# Mutations in a minibinder against a Prevotellaceae sigma subunit

The target is RNA polymerase subunit sigma from Prevotellaceae.

Target sequence: MKDLGNLSHPSAKVKERYLMKIGREPLLSHDEEHELARKIRKGGSEGERAKEKLIRANLRFVVSVAKRYQHRGLALTDLIDEGNIGLIKAVERFDETRGFKFIQYAIWWIRQSILQAIAEQKHITRISLDKIGSLK

Starting binder sequence: NKEEIDKKLKKKLEEFRKLSDKYPPLLQKINDENPDEEMKEELKEMKKELEILEDEILELIEERRKQ

A model of the two together, with the target as the first chain:
Amino acid sequence: MKDLGNLSHPSAKVKERYLMKIGREPLLSHDEEHELARKIRKGGSEGERAKEKLIRANLRFVVSVAKRYQHRGLALTDLIDEGNIGLIKAVERFDETRGFKFIQYAIWWIRQSILQAIAEQKHITRISLDKIGSLK
Amino acid sequence: NKEEIDKKLKKKLEEFRKLSDKYPPLLQKINDENPDEEMKEELKEMKKELEILEDEILELIEERRKQ
């Protein structure tokens, strides 16, 4: 029986801690999601806090999407980081008045960012949870 | 060769971006209206095309790695 959860590599431990942290983020109802999107479009400090909350609530979704692209030249951690960049782009561009569910819109930005990164074989600067609140 | 593959990759990524930009508006149109089978089929075909483009991009990436 394989004991994979206790790898001694530092990057493996960082990935496990990240996954545990994002697993604790609360899910949003449809109404909460639309309220956050409206605040984001309005802007200001309240808009920035709403952006952080919407991003955090969807970090698990990025992981699920990124797993599809494993074994194609980038490590899972790099795929997640690029997917998070795509998520941030989607959050900044989402217009809740068009009636789209956020996830149905965001998946395409996430997939595009991941595919672009794999094609370029680039190393991605990590976006930490601590930095999400300061994103512009 | 790698240069030819990179040119194809850039074109395919641009195609994926352009087509994926069309998907949310079509999905919303279906959600807002009483769609007939033709509209539902259009969405299904668009998703299939996006998946084909994605597979082609990934295949080109793998081909480039073997060069």

Every structure and binding outcome described here was predicted by computation, not measured.

## P24V, I57Y, I61T and R65L

Binder P24 lay against target F100, Y105 and W108. Binder I57 touched target L115, I61 touched target I118 and A119, and R65 grazed target H71 to G73.

These mutations yielded a binder predicted to grip less firmly than the start. The binder shifted: V24 lacked the contact with target F100, Y57 hydrogen-bonded to the target backbone, and T61 and L65 met target R72. Binder F16, R17 and S20 lost contacts around target W108, which may have outweighed the gains.

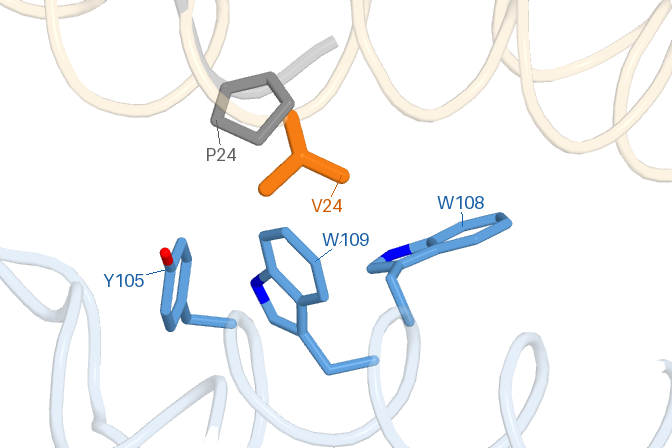
P24V near target Y105, W108 and W109, with the old binder laid onto the new pose, the old side chain gray, the new one orange and target residues blue. Only one of the repeated predictions is pictured each time, with dashes for its possible hydrogen bonds; the description keeps to bonds found in a majority of the models.

## R17L, P24F, Q28M and E54Y

Binder R17 touched target W109 and Q112, P24 sat among the target's aromatic rings, and Q28 hydrogen-bonded to the backbone of target F100. Binder E54 formed salt bridges with target R68 and R111 and a hydrogen bond with target Y69.

The variant's predicted grip was far looser than before. It had no reliable placement, possibly because several polar anchors disappeared together.

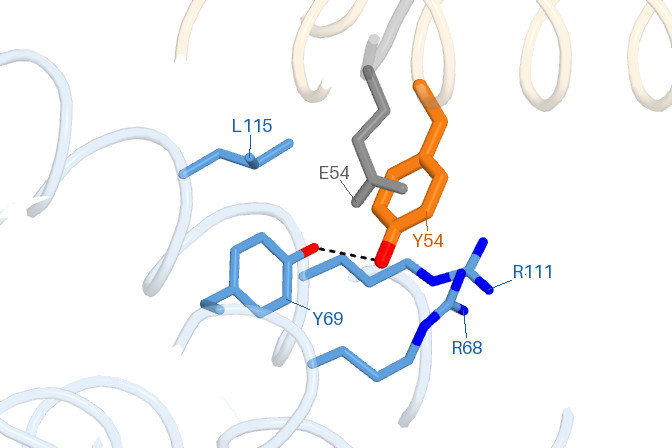
E54Y with target R68, Y69, R111 and L115.

## F16L, R17L, L58A and I61M

Binder F16 rested on target W108, R111, Q112 and L115, with R17 next to it. Binder L58 touched target R72 and L115, and I61 touched target I118 and A119.

The modelled grip loosened sharply, and no dependable complex emerged. Shrinking both F16 and L58 may have left target L115 poorly covered.

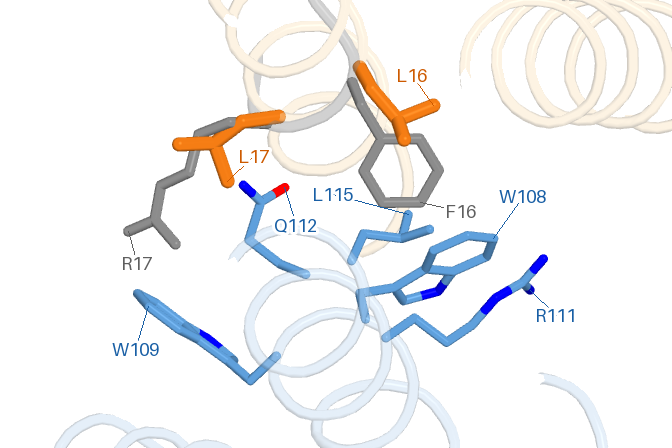
F16L and R17L laid onto the earlier design's pose, near target W108, W109, R111, Q112 and L115.

## L13F, Y23L, P24E and R65Y

Binder L13 touched target L115 and Q116, Y23 and P24 both met target W108, and R65 made only glancing contact.

This set yielded a binder expected to hold less firmly than the start. In a shifted pose, F13 also reached target A119, L23 stayed on target W108, E24 paired with target R93, and Y65 hydrogen-bonded to the backbone of target K122 and H123. However, binder positions 16, 20 and 24 all left target W108, a plausible cost.

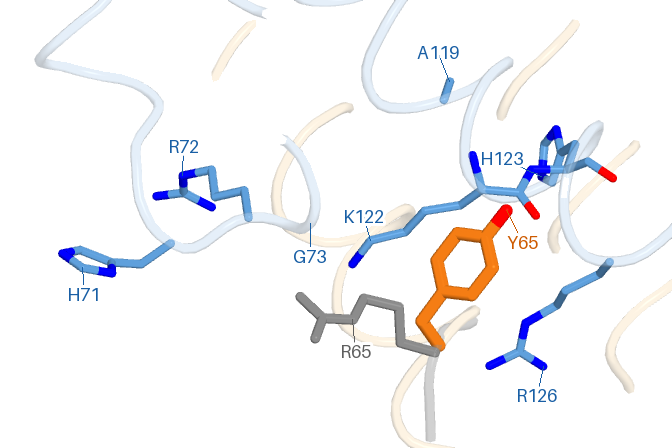
R65Y with target H71, R72, G73, A119, K122, H123 and R126.

## L13H and R17L

Binder L13 covered target L115 and Q116, while R17 lay along target W109 and Q112.

The variant's computed grip was much looser, and its position was uncertain. A polar histidine may suit target L115 poorly, but R17L, present in two earlier steep losses, was also a suspect.

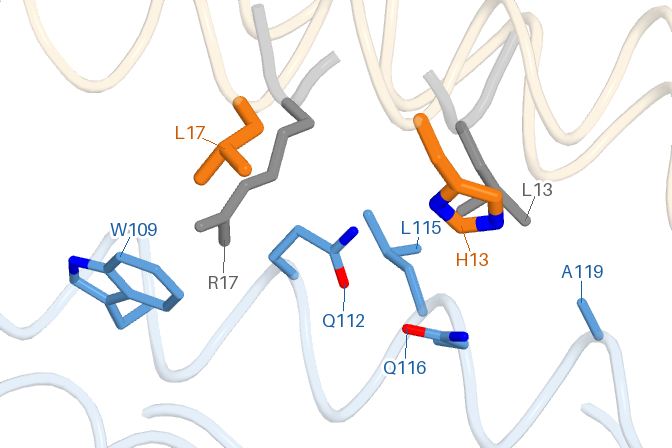
L13H and R17L with target W109, Q112, L115, Q116 and A119.

## P25A, Q28N, E54F and I57Y

Binder P25 and Q28 touched target F100, E54 paired with target R68 and R111, and I57 met target L115.

The predicted grip loosened greatly, leaving no credible binding pose. Phenylalanine cannot form salt bridges, and two new rings may have crowded target L115.

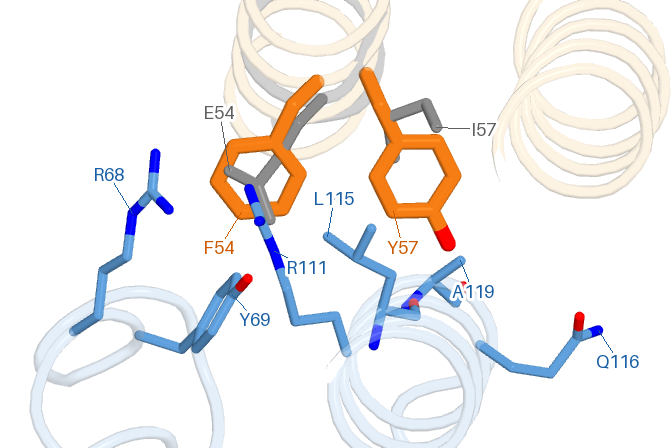
E54F and I57Y laid onto the earlier design's pose, near target R68, Y69, R111, L115, Q116 and A119.

## P24T and L58M

Binder P24 spanned target F100, Y105 and W108, and L58 touched target R72 and L115.

The pair yielded a binder modelled as gripping less firmly. T24 retained only target W108, M58 exchanged target L115 for Y69, and binder R17 lost target W109. Thinner nonpolar contact was a likely cause.

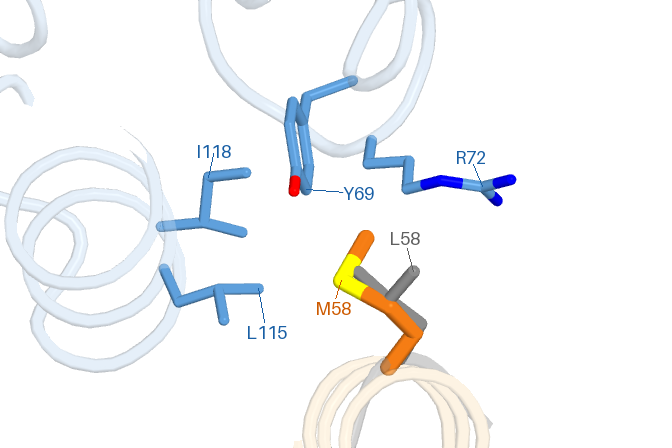
L58M with target Y69, R72, L115 and I118.

## F16I and E54D

Binder F16 and E54 both touched target R111 and L115, from different helices.

The variant's expected grip was far looser, with no settled placement. Aspartate preserves the charge at shorter reach, whereas isoleucine gives up a broad ring. This candidate could not separate the two effects.

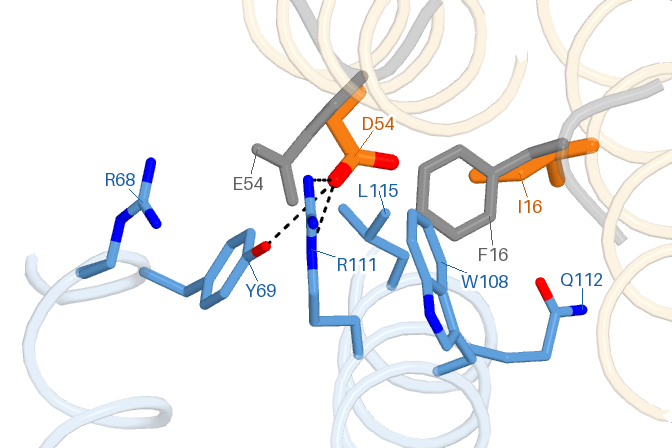
E54D and F16I with target R68, Y69, W108, R111, Q112 and L115.

## L27F and L50R

Binder L27 touched target Q104, and L50 lay against target W108.

The computed grip loosened markedly, and the binder could not be placed reliably. R50 may have brought a positive charge too near target R111, although the bulkier F27 could also have interfered.

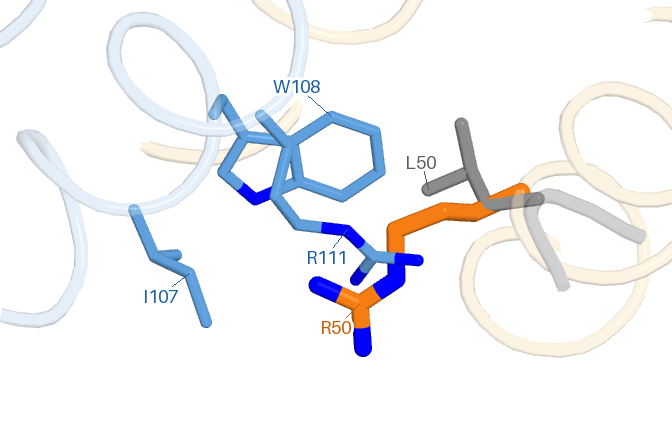
L50R with target I107, W108 and R111.

## E51Y and E54L

Binder E51 had no consistent target contact, while E54 engaged target R68, Y69, R111 and L115.

These mutations yielded a binder predicted to grip far less firmly, without a trustworthy pose. Removing both acids probably left the target's arginines without partners.

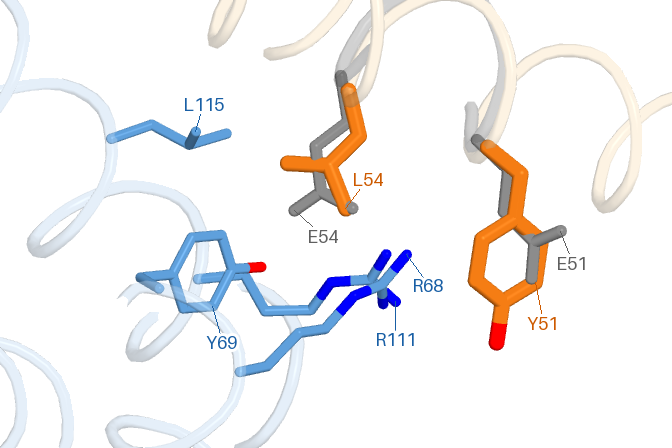
E54L and E51Y laid onto the earlier design's pose, near target R68, Y69, R111 and L115.

## D6E, S20R, Q28R and R65K

Binder S20 touched only target W108, and Q28 lay along target R98 to F100. Binder D6 made no steady contact, and R65 very little.

The variant's predicted grip was tighter, and it became the best design so far, with all four mutations carried forward. R20 spread across target W108, W109 and Q112, hydrogen-bonding to Q112, while R28 formed a salt bridge with target D95. E6 and K65 made little contact.

The pose shifted, bringing binder L27 and N31 onto target F100 as P24 left it. Arginine can both lie along tryptophan rings and donate hydrogen bonds, so the new arginines plausibly helped, though neither was tested alone.

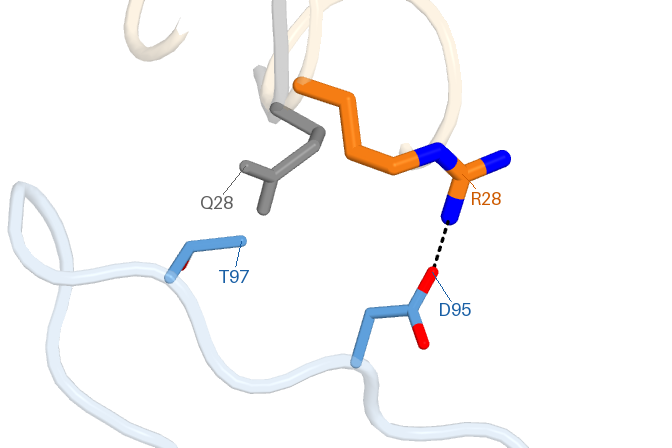
Q28R with target D95 and T97, the old binder laid onto the new pose.

## R20Q, L27A, R28D and E51D

Binder R20 spanned target W108, W109 and Q112, L27 covered target F100, and R28 paired with target D95. Binder E51 now touched target W108 and paired with target R111.

The modelled grip loosened sharply relative to the best design so far. Q20 kept only target W108, A27 hardly reached target F100, and D28 traded target D95 for R98. D51 retained its salt bridge but, like binder F16, lost target W108. The shorter side chains probably left the aromatic surface underfilled.

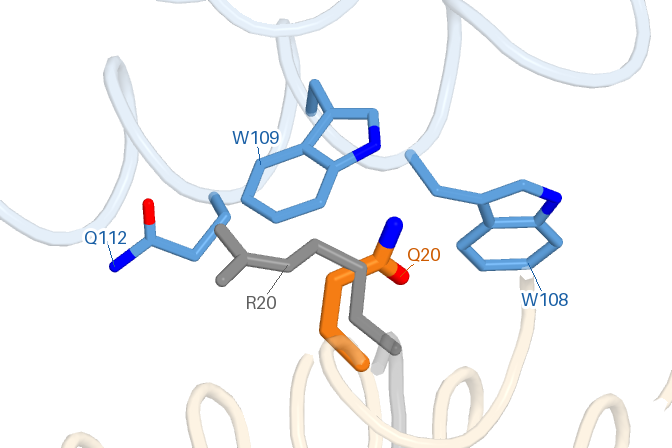
R20Q with target W108, W109 and Q112.

## I57L and E62K

Binder I57 touched target L115, and E62 formed a salt bridge with target R72.

The pair yielded a binder expected to grip less firmly. L57 only brushed target L115, and K62, now sharing the charge of target R72, made no steady contact. A new hydrogen bond from binder R64 to the backbone of target I118 apparently did not compensate.

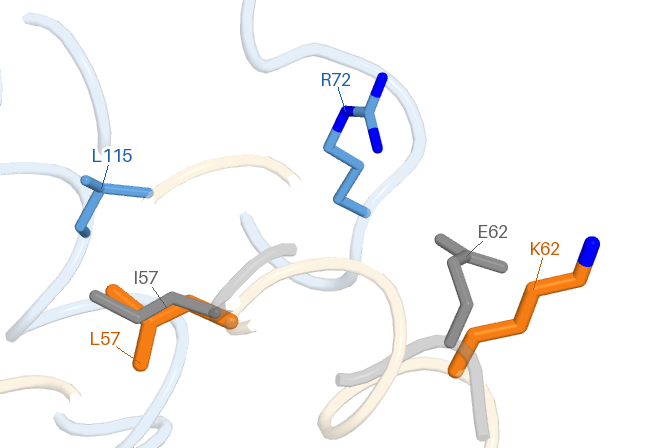
I57L and E62K with target R72 and L115.

## L13W and I57F

Binder L13 and I57 both rested on target L115, with L13 also touching target Q116.

The variant's computed grip was much looser, and no convincing complex formed. Two large rings may have exceeded the space around target L115.

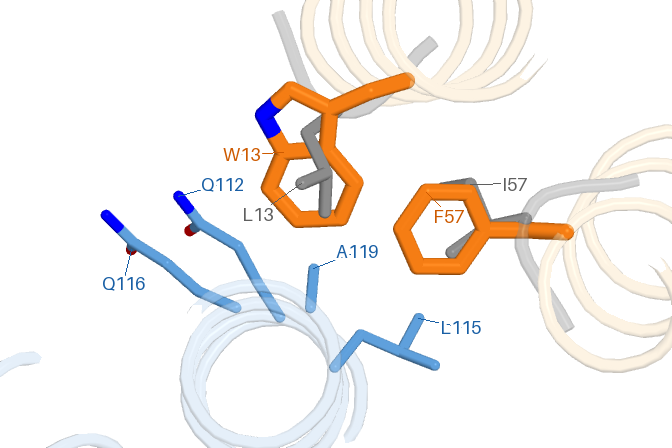
L13W and I57F with target Q112, L115, Q116 and A119.

## L9Q, F16H, L50I and Q67H

Binder L9 touched target A119, F16 covered target W108, Q112 and L115, and L50 met target W108. Binder Q67 had no stable contact.

The predicted grip loosened greatly, and the pose became unreliable. Added polarity at binder positions 9 and 16, or a reshaped side chain at 50, could have disrupted the nonpolar contacts.

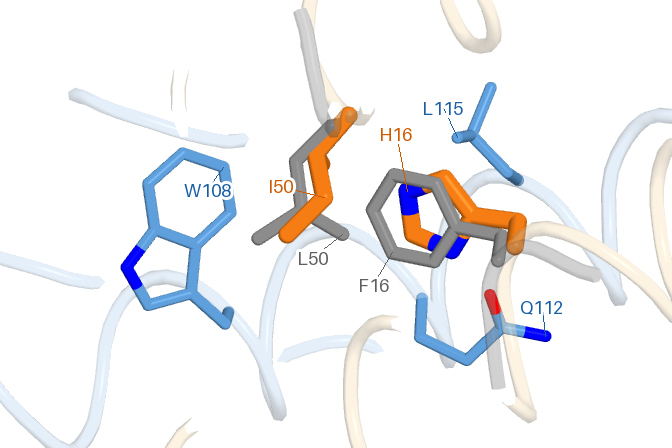
F16H and L50I with target W108, Q112 and L115.

## E54D and I61V

Binder E54 hydrogen-bonded to target Y69, touched target L115 and paired with target R111. Binder I61 met target I118 and A119.

These mutations yielded a binder predicted to grip more firmly, and both were kept in the new best design so far. D54 preserved the glutamate's interactions, V61 retained only target I118, and binder L9 left target A119. The contacts did not explain the gain. The earlier loss with E54D may have reflected its partner F16I or the different parent design.

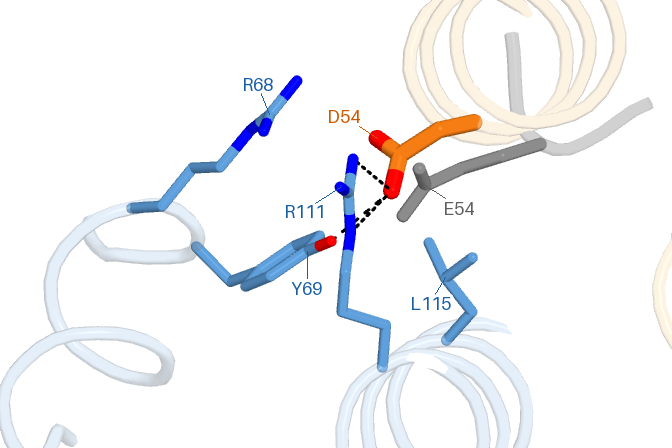
E54D with target R68, Y69, R111 and L115.

## E6D, L9H, D32G and R64K

Binder E6 by now touched target H123, while L9 and D32 grazed target A119 and R98, respectively. Binder R64 hydrogen-bonded to the backbone of target A119 and touched target K122.

The variant's expected grip was far looser. H9 met target A119, but D6, G32 and K64 made no steady contacts. Losing these peripheral anchors may have mattered, and glycine could also have weakened the first helix.

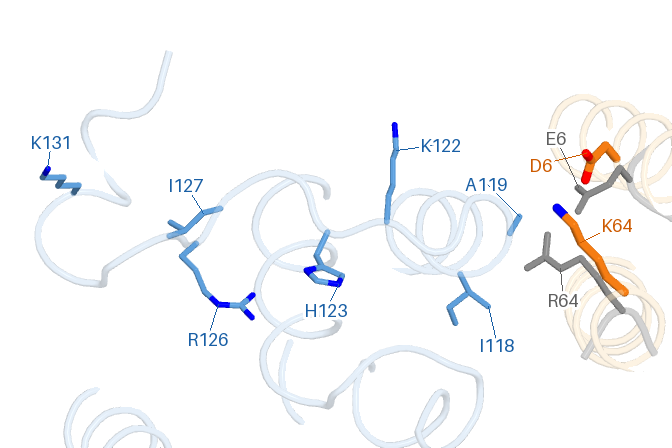
R64K and E6D with target I118, A119, K122, H123, R126, I127 and K131.

## F16S and L58W

Binder F16 lay across target W108, Q112 and L115, and L58 fitted against target Y69, R72 and L115.

The modelled grip loosened drastically, with no dependable placement. Serine probably left a gap where the ring had been, while tryptophan may have overfilled the leucine's site.

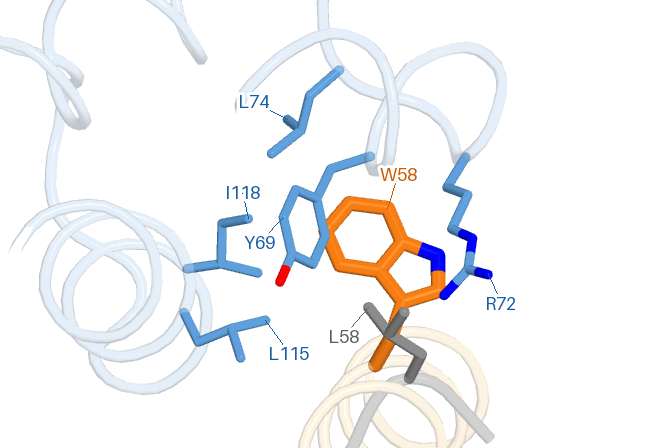
L58W with target Y69, R72, L74, L115 and I118.

## P24G and K47E

Binder P24 touched only target Y105 at this stage, and K47 skimmed target W108.

The pair yielded a binder computed to grip more firmly than the best design so far, and both mutations were kept. G24 barely met target Y105, while E47 settled against target W108. Glutamate may suit the surroundings of target R111 better than lysine. Glycine may have relieved crowding, as the earlier replacements at 24 were all larger, but those were made on a different parent and none was tested alone.

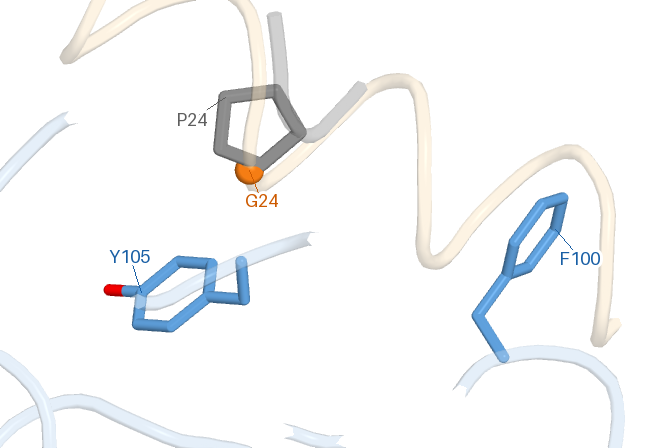
P24G with target F100 and Y105.

## What the predictions favor for this target

The last candidate was the best overall, with a confidently modelled interface and a far tighter predicted grip than the start. It carried D6E, S20R, P24G, Q28R, K47E, E54D, I61V and R65K.

Final binder sequence: NKEEIEKKLKKKLEEFRKLRDKYGPLLRKINDENPDEEMKEELKEMEKELEILDDEILELVEERKKQ

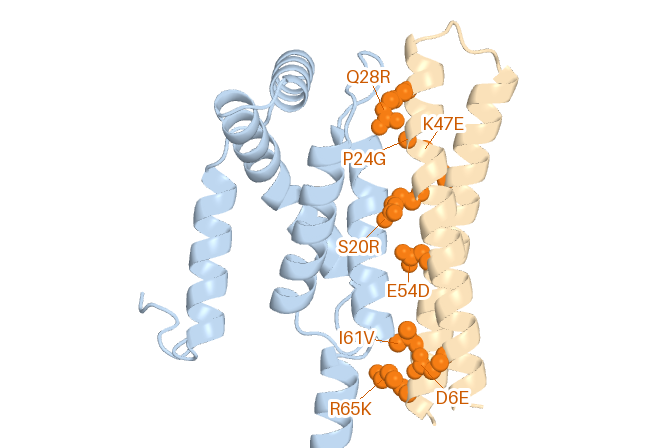
The final complex, with the target pale blue, the binder pale orange and side chains that differ from the start shown as orange spheres.

The predictions favor a nonpolar cluster around target L115 and I118: phenylalanine at binder position 16 and medium aliphatic side chains at 13, 57, 58 and 61. They favor covering target W108 with binder R20, Y23, E47, L50 and E51, and target F100 with binder L27, I30 and N31.

Around this core, the models prefer acids at binder 51 and 54, facing target R111. They also prefer arginine at binder 20 to bond with target Q112, at 28 near target D95, and at 64 to reach the backbone of target A119. Glycine suited binder 24 in the final design.

The predictions argue against replacing binder F16, removing the acid at 54, making R17L, or putting aromatic rings at 13, 57 or 58. Every candidate changed several residues, so these preferences are inferences from combinations.